# Fitting a minibinder to a phage tail fiber protein

The surface covered by this binder is built mostly from strands and loops, with a short stretch of helix. It offers hydrophobic side chains, several basic residues, and backbone groups available for hydrogen bonding. It belongs to a phage tail fiber protein from Escherichia coli, and its partner here is a 65-residue minibinder.

Target sequence: MVTVPIKNNLYNLPFTVLCEVHKNWHKTPNAAPRVFETSGNQTGAAIILGFGRATDHDGFPYCDIGGSSPRVNENASLEKMVIGMRVKANQLTCAISNGRISSETKTTWTYIKSSATICIGGKTNTGERHLFGHVRNVRVWHKALTDTQLSENCLRWLT

Starting binder: FSAVYGGPYPLKLDDDGTLVLAFRKLTEKEIKKAEKLGFIVEEKTAKDSYSGETFIYYEIYRKDQ

This is the structural model for those sequences.
């Protein structure tokens, strides 16, 4: 698990994040593993990309900001995959490398912008929620990729 | 078991991307290619919280971001 400082304005809307993940499990080995997580400094919400642990969607890719948690209903059995999130004014979207996406409407965004750190492969500040895998490229756009762009970028990483 | 893997993998740069974090050593050729595409490449260090070991990673970003 690795903690790195973030650049200011990384999280200004709209934005898109894609991460390449390598793992050998398809059901989570512990509490909901993180691929990408920012720290909250006080009451701010973290920006979260990872895998769910709930009984009926264990190991399903998802992202979360402030309790909105779109997830892809997909078997996460792939050893290599791209997982991502897209955030715009009224929508949070999770995406994976087979081109599937899931979106939720959200009208209010709260997260820490300027003093947050990025934790890769675990939960910020605690070492919990370890991915038990590897994160390679983390790619960020300061725009909302279209569904087509998002799908195409995910597929290109697998080749 | 580290959450960051420094083995060989392709560096993925996009014409419209603004930031890449690369968790391996980059070759001089890779750095020059990124710079030709308009990126700034900054070498950084961080500590793995499990191993206590220092490792190198790269922030690759466009100046106007």
């Amino acid at each position: 698990m690795v903690t790195v400082p973030i650049k200011n304005n990384l999280y200004n809307l709209p934005f898109t994040v894609l991460c390449e993940v390598h793992k050998n499990w398809h059901k989570t080995p512990n509490a909901a593993p993180r691929v990408f997580e920012t720290s909250g400094n006080q009451t701010g919400a973290a920006i979260i990309l990872g895998f769910g642990r709930a009984t009926d969607h264990d190991g399903f890719p998802y992202c979360d900001i402030g309790g909105s948690s779109p997830r892809v209903n997909e078997n996460a059995s792939l050893e290599k995959m791209v997982i991502g999130m897209r955030v715009k004014a009224n929508q949070l979207t999770c995406a994976i490398s087979n081109g599937r996406i899931s979106s939720e409407t959200k009208t209010t965004w709260t997260y820490i912008k300027s003093s947050a750190t990025i934790c890769i492969g675990g939960k910020t500040n605690t070492g919990e929620r370890h991915l038990f895998g590897h994160v390679r490229n983390v790619r960020v756009w300061h725009k909302a990729l279209t569904d087509t762009q998002l799908s195409e970028n995910c597929l290109r990483w697998l080749t | 078991f580290s959450a960051v893997y420094g083995g060989p993998y392709p560096l993925k740069l996009d014409d419209d991307g603004t930031l890449v974090l690369a968790f391996r050593k980059l070759t001089e050729k890779e750095i020059k290619k990124a710079e030709k595409l308009g990126f700034i490449v900054e070498e950084k260090t961080a500590k793995d919280s499990y191993s206590g070991e220092t490792f190198i990673y790269y922030e690759i970003y466009r100046k106007d971001q």

All structures here are computer models, and every effect on binding is predicted from them rather than measured. Each mutant is made from the best design so far, called the template, and compared with it.

## The binder's strands and a neighbouring loop

Is the D48E mutant predicted to strengthen or weaken binding to the target?

Result: Neither; predicted binding stays about the same. Asp48, on the binder's second strand, only grazes target Met1. Glutamate reaches one carbon farther and hydrogen-bonds to that residue's backbone. Elsewhere, binder Thr18 gains a hydrogen bond to the backbone of target His142, while binder Asp16 loses its packing against target Trp141. These shifts may offset one another, and the template stays as it is.

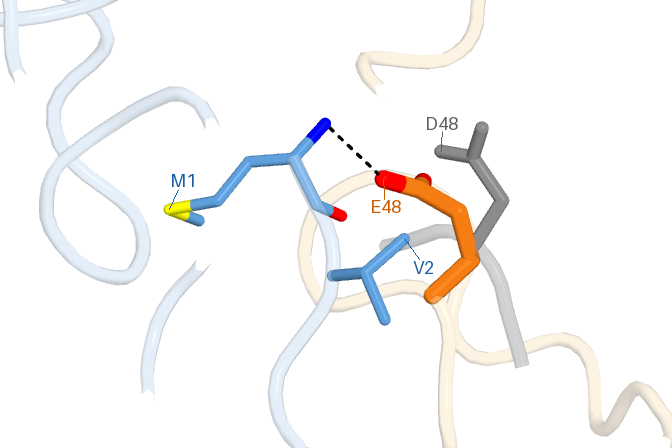
D48E beside target Met1 and Val2, with the old side chain in gray, the new one in orange and target residues in blue. Dashes in these pictures mark polar contacts in a single prediction; some don't hold up in repeat predictions, and the text doesn't count them.

Is predicted binding gained or reduced with F23Y?

Result: Reduced, and sharply, in the model. Binder Phe23 lies in the loop after the first strand and rests against target Ile120. With tyrosine there, the binder can no longer be placed reliably on the target. The added hydroxyl may be costly to bury beside a hydrophobic side chain, or may simply lack room. Phe23 stays.

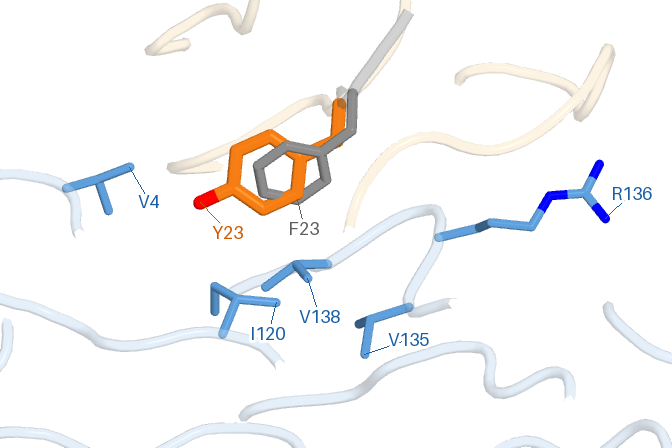
F23Y among target Val4, Ile120, Val135, Arg136 and Val138.

Should L21K be adopted or avoided?

Result: Avoided; predicted binding drops steeply. Leu21, on the binder's first strand, holds target Val138 in two ways, through a backbone hydrogen bond and through side-chain packing. The lysine mutant yields no trustworthy bound arrangement. A likely reason is that a charged group pays heavily for leaving water to enter hydrophobic surroundings.

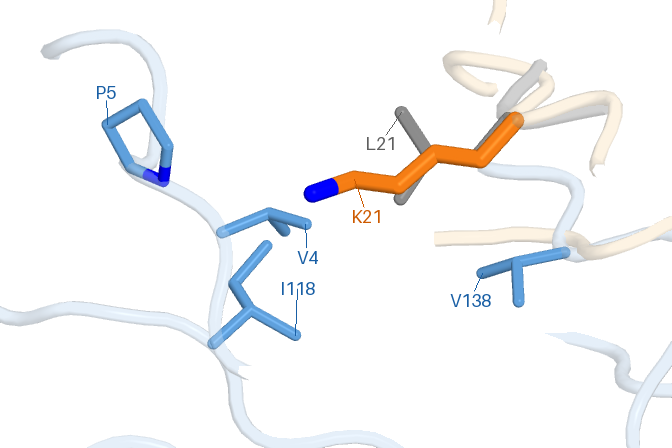
L21K laid onto the template's pose, with target Val4, Pro5, Ile118 and Val138.

## The binder's N-terminal loop and the surface around target Ile120

Does F1Y improve predicted binding, or is it a liability?

Result: Neither; it is neutral in the model. Binder Phe1 lies against target His130, Phe132 and Gly133. Tyrosine keeps all three contacts and adds hydrogen bonds to the backbone of the last two. Such bonds may do little more than replace bonds to water, and the change is not carried forward.

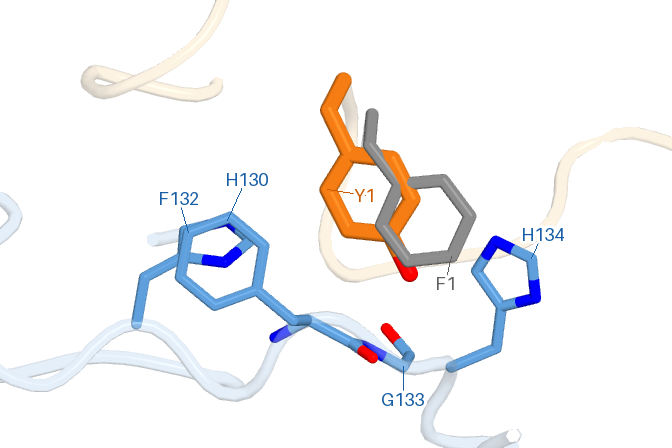
F1Y with target His130, Phe132, Gly133 and His134.

Is A3F + F23Y expected to strengthen or weaken binding?

Result: Expected to weaken it greatly. In the template, binder Ala3 touches target Gly121 and pairs its backbone with target Val135, while binder Phe23 meets target Ile120. The mutant has no dependable placement from which to read new contacts. Since F23Y alone already has that effect, we cannot judge the bulky ring at position 3 separately. Neither change is kept.

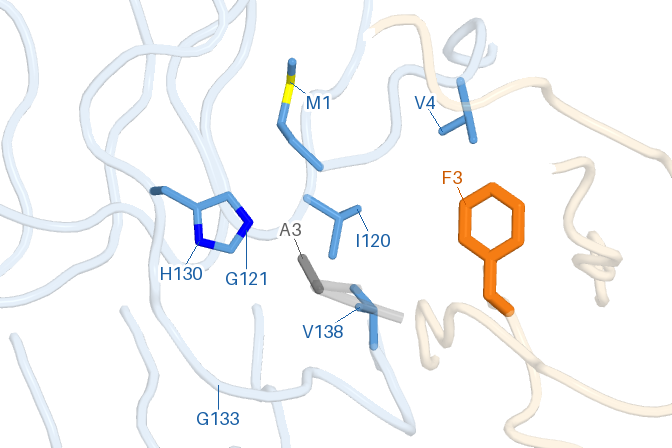
The A3F change laid onto the template's pose, near target residues including Met1, Ile120, Gly121 and His130.

With A3I, is binding gained or reduced?

Result: Reduced, according to the prediction. Isoleucine preserves the backbone bond to target Val135 but trades alanine's contact with target Gly121 for packing against target Val2 and Ile120. More hydrophobic contact sounds attractive, yet the larger side chain may crowd this part of the binder's loop. The template keeps Ala3.

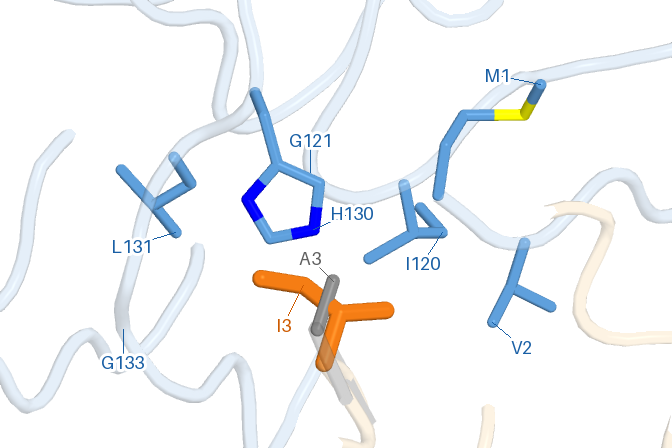
A3I near target residues including Met1, Val2, Ile120 and Gly121.

Should F23Y + Y61R be adopted or avoided?

Result: Avoided; modelled binding falls a long way. Tyr61, on the binder's third strand, lies against target Lys7, and arginine would bring a positive charge toward that positive residue. The model finds no convincing complex, however, so repulsion is only a guess. We learn that Y61R does not rescue the change to binder Phe23 beside target Ile120.

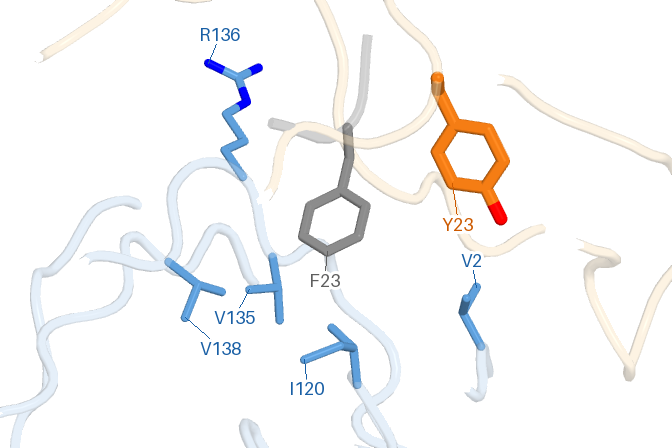
The F23Y change laid onto the template's pose, with target Val2, Ile120, Val135, Arg136 and Val138.

Does F23I improve binding, or is it a liability?

Result: It is predicted to be a serious liability and is set aside. Isoleucine is hydrophobic, like the phenylalanine that meets target Ile120, yet the binder's position again becomes uncertain. Hydrophobicity alone appears insufficient here, and the reach and flat shape of the ring probably matter.

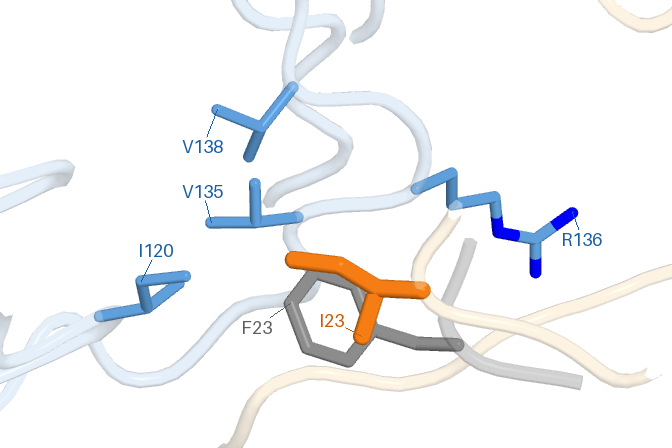
F23I with target Ile120, Val135, Arg136 and Val138.

Is the A3M + Y5F mutant predicted to bind more strongly or more weakly?

Result: More weakly, by the prediction, so the template stands. Methionine retains alanine's contacts and also reaches target Met1 and His130. Farther along the same loop, phenylalanine lies against target His134 and Arg136, as tyrosine does. The backbone of binder Lys12 gains a hydrogen bond to target Arg139, but binder Asp16 loses its hydrogen bond to target Trp141, and binder Thr18 its backbone pairing with target Val140. This mutant alone cannot tell us which change is responsible.

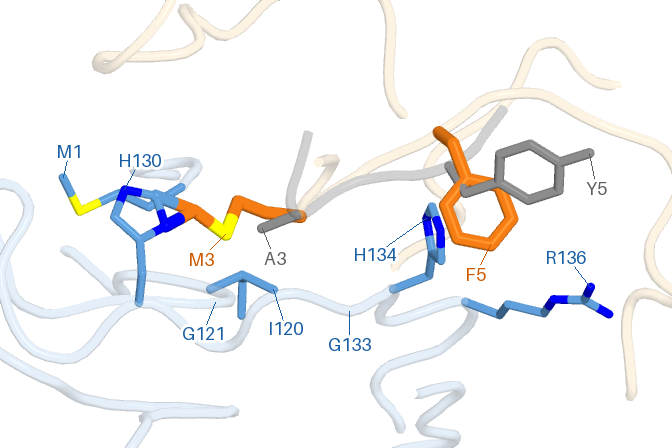
A3M + Y5F near target residues including Met1, Gly121, His130, His134 and Arg136.

Is binding gained or reduced with Y5E?

Result: Neither; computed binding is roughly unchanged. Glutamate gives up tyrosine's packing against target His134 and Arg136 and finds no lasting partner. Binder Thr18 also loses its hydrogen bonds to target Val140, and binder Asp16 its packing against target Trp141. The contacts do not explain why this costs so little, but a ring at position 5 seems dispensable. The template is retained.

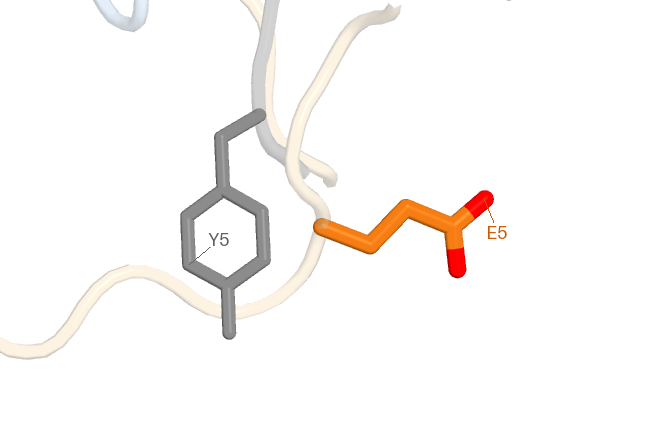
Y5E with the old binder laid onto the new pose, where no target residue is near enough to be drawn.

Should Y5F on its own be adopted or avoided?

Result: Avoided; predicted binding drops. The ring still meets target His134 and Arg136, and binder Thr18 even gains a hydrogen bond to the backbone of target His142, so the contacts offer no clear cause. The outcome does suggest that Y5F could account for the decline of A3M + Y5F, leaving methionine's role unsettled.

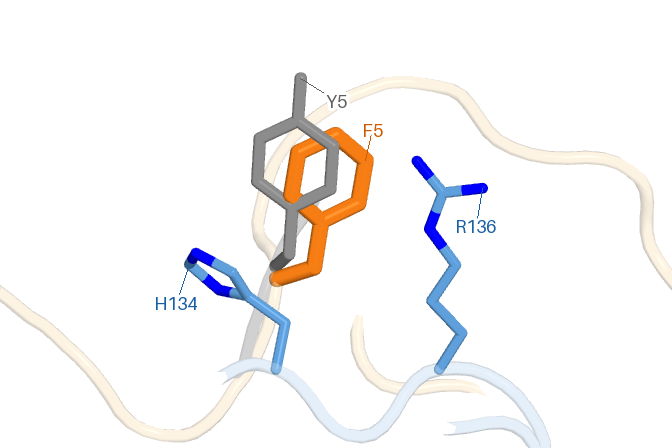
Y5F beside target His134 and Arg136.

Is F23A an improvement or a liability?

Result: A major liability for predicted binding. Alanine removes the ring that rests against target Ile120, and no reliable complex emerges. Adding a hydroxyl, substituting a branched chain and cutting back to a methyl group all fare badly, which suggests a close fit to phenylalanine itself. The template keeps Phe23.

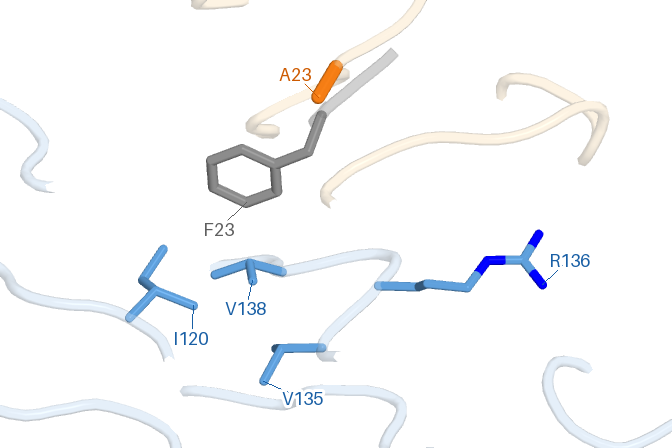
F23A with target Ile120, Val135, Arg136 and Val138.

## Along the target strand from His134 to Trp141

Is S2P + Y5K predicted to strengthen or weaken binding?

Result: Predicted to strengthen it, and this mutant becomes the template. Binder Pro2 keeps serine's backbone hydrogen bond to target His134 and adds packing against it. Binder Lys5 still touches that histidine, gives up tyrosine's contact with target Arg136, and pairs its backbone with target Val135.

The rest of the loop adjusts too. The backbone of binder Pro8 bonds to target Arg136, binder Lys12 settles against the similarly charged target Arg156, and binder Asp14 loses its salt bridge to target Arg139. Proline may stiffen the loop in a useful shape, but neither change is tested alone, so the credit belongs to the pair.

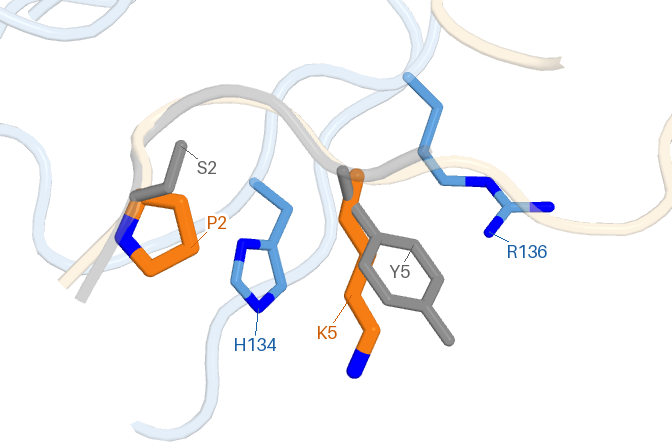
S2P + Y5K with target His134 and Arg136.

Is binding gained or reduced with K12E + L21F?

Result: Reduced in the model, and neither change is kept. At binder position 12, glutamate turns the like-charge encounter with target Arg156 into a salt bridge and bonds through its backbone to target Arg139, but loses lysine's contacts with target Asn153 and Trp157. Binder Phe21 keeps leucine's hold on target Val138 and extends to target Val4 and Ile118. Binder Leu19 and Glu59 also pick up contacts with target Lys7, and binder Gln65 with target Asn9.

Against these gains, binder Phe23 loses its packing against target Val135 and Arg136 and its backbone bond to the latter. Disturbing so sensitive a residue may outweigh the rest, though we cannot say which change does it.

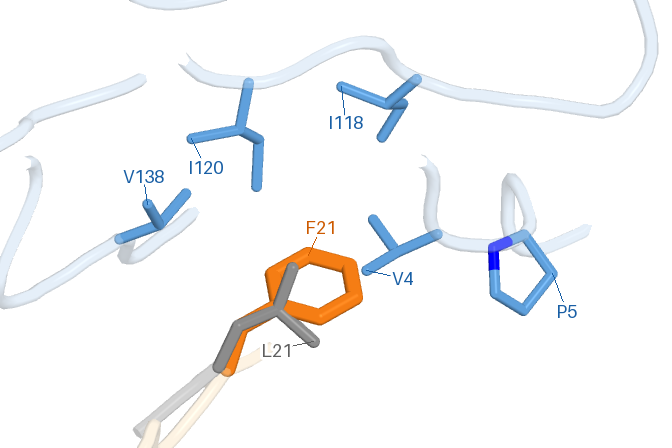
The L21F change with target Val4, Pro5, Ile118, Ile120 and Val138.

Should A3P be adopted or avoided?

Result: Avoided; binding is expected to drop. In this template, binder Ala3 touches target Met1 and Gly121 and pairs its backbone with target Val135. Proline holds none of these contacts, plausibly because it has no backbone NH to donate and restricts the shape of the chain. Its neighbours suffer as well: binder Val4 parts from target Val2, binder Lys5 stops packing against target His134, and binder Pro8 loses its bond to target Arg136.

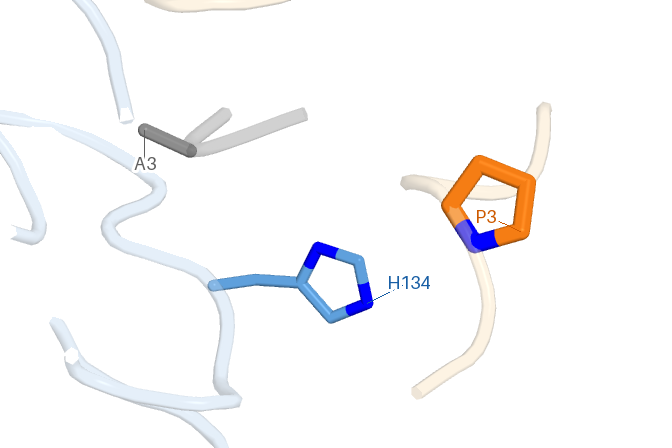
A3P with the old binder laid onto the new pose, showing target His134.

Does L21Y improve binding, or is it a liability?

Result: It improves predicted binding and joins the template. Tyrosine keeps leucine's backbone bond and packing with target Val138, reaches target Val4 and Ile118, and hydrogen-bonds to the backbone of target Pro5 and Lys7. That lysine also gains packing from binder Leu19 and a salt bridge from binder Glu59, while binder Asp48 loses its packing against target Met1.

The site seems to suit a hydrophobic ring with a polar tip that finds backbone partners. Phenylalanine makes similar packing contacts without those hydrogen bonds, but it comes paired with K12E, so the comparison does not isolate the hydroxyl.

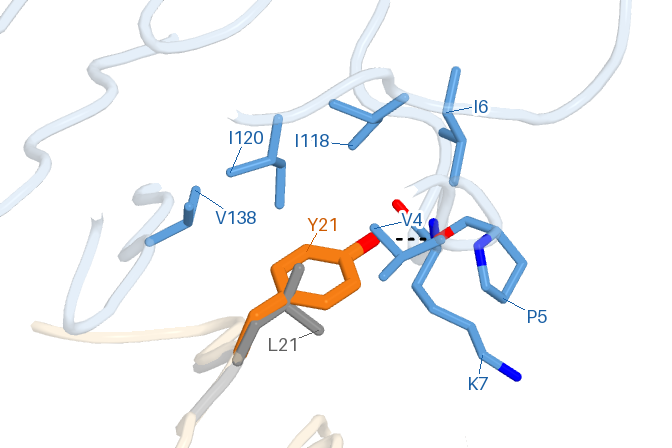
L21Y near target residues including Val4, Pro5, Lys7, Ile118 and Val138.

Is the G17I mutant predicted to strengthen or weaken binding?

Result: Predicted to strengthen it, and the change is carried forward. Gly17, in the loop just before the binder's first strand, only brushes target Val140. Isoleucine supplies a side chain that lies against target Arg139 and Trp141. It probably helps by covering the tryptophan ring and the hydrocarbon part of the arginine, surfaces that glycine leaves unused.

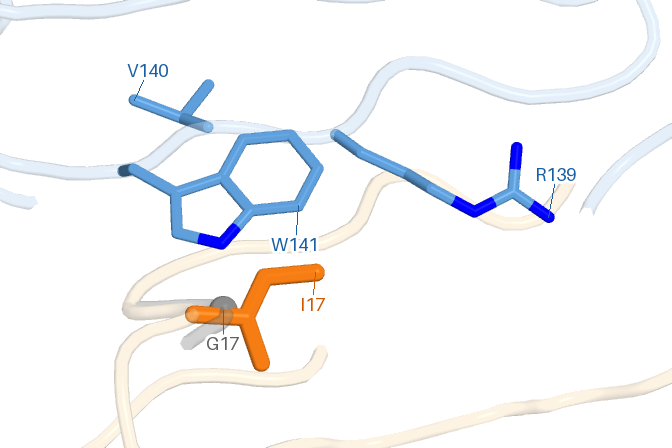
G17I with target Arg139, Val140 and Trp141.

## The interface as a whole

The best design carries S2P + Y5K + G17I + L21Y. It is predicted to bind far better than the starting binder, and its interface is modelled with confidence.

Final binder: FPAVKGGPYPLKLDDDITLVYAFRKLTEKEIKKAEKLGFIVEEKTAKDSYSGETFIYYEIYRKDQ

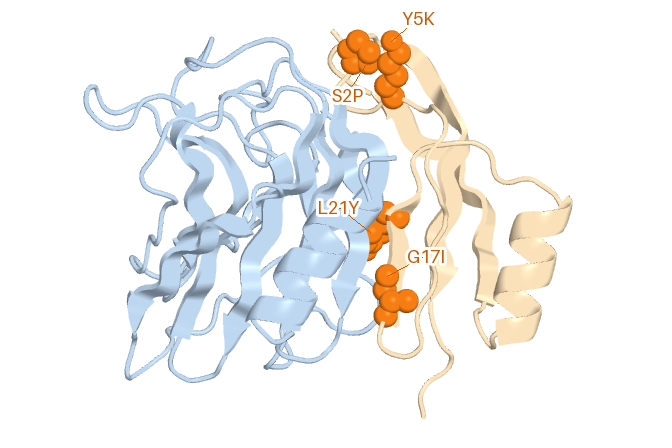
The whole final complex, with the target in pale blue, the binder in pale orange and side chains that differ from the start as orange spheres.

What, then, does this target want from a binder? The predictions favor backbone pairing along its strand: binder Ala3 with target Val135, binder Phe23 with target Arg136, binder Tyr21 with target Val138, and binder Thr18 and Leu19 with target Val140. Around this core, binder Ser49 and Tyr50 hold target Met1, and binder Glu42 and Glu59 form salt bridges with target Lys7, although no mutant tests those four positions.

Among the binder's side chains, the predictions favor phenylalanine at 23, tyrosine at 21 for both packing and hydrogen bonding, a hydrophobic isoleucine at 17, and a small alanine at 3. Proline at 2 and lysine at 5 are favored as a pair.

They argue most strongly against tyrosine, isoleucine or alanine at 23 and lysine at 21, and also against isoleucine or proline at 3, phenylalanine at 5, and the combination K12E + L21F. Extra hydrogen bonds at 1 and 48 bring no clear predicted gain. On this surface, the models appear to favor additions that cover unused target surface while leaving the backbone pairing and the fit of binder Phe23 intact.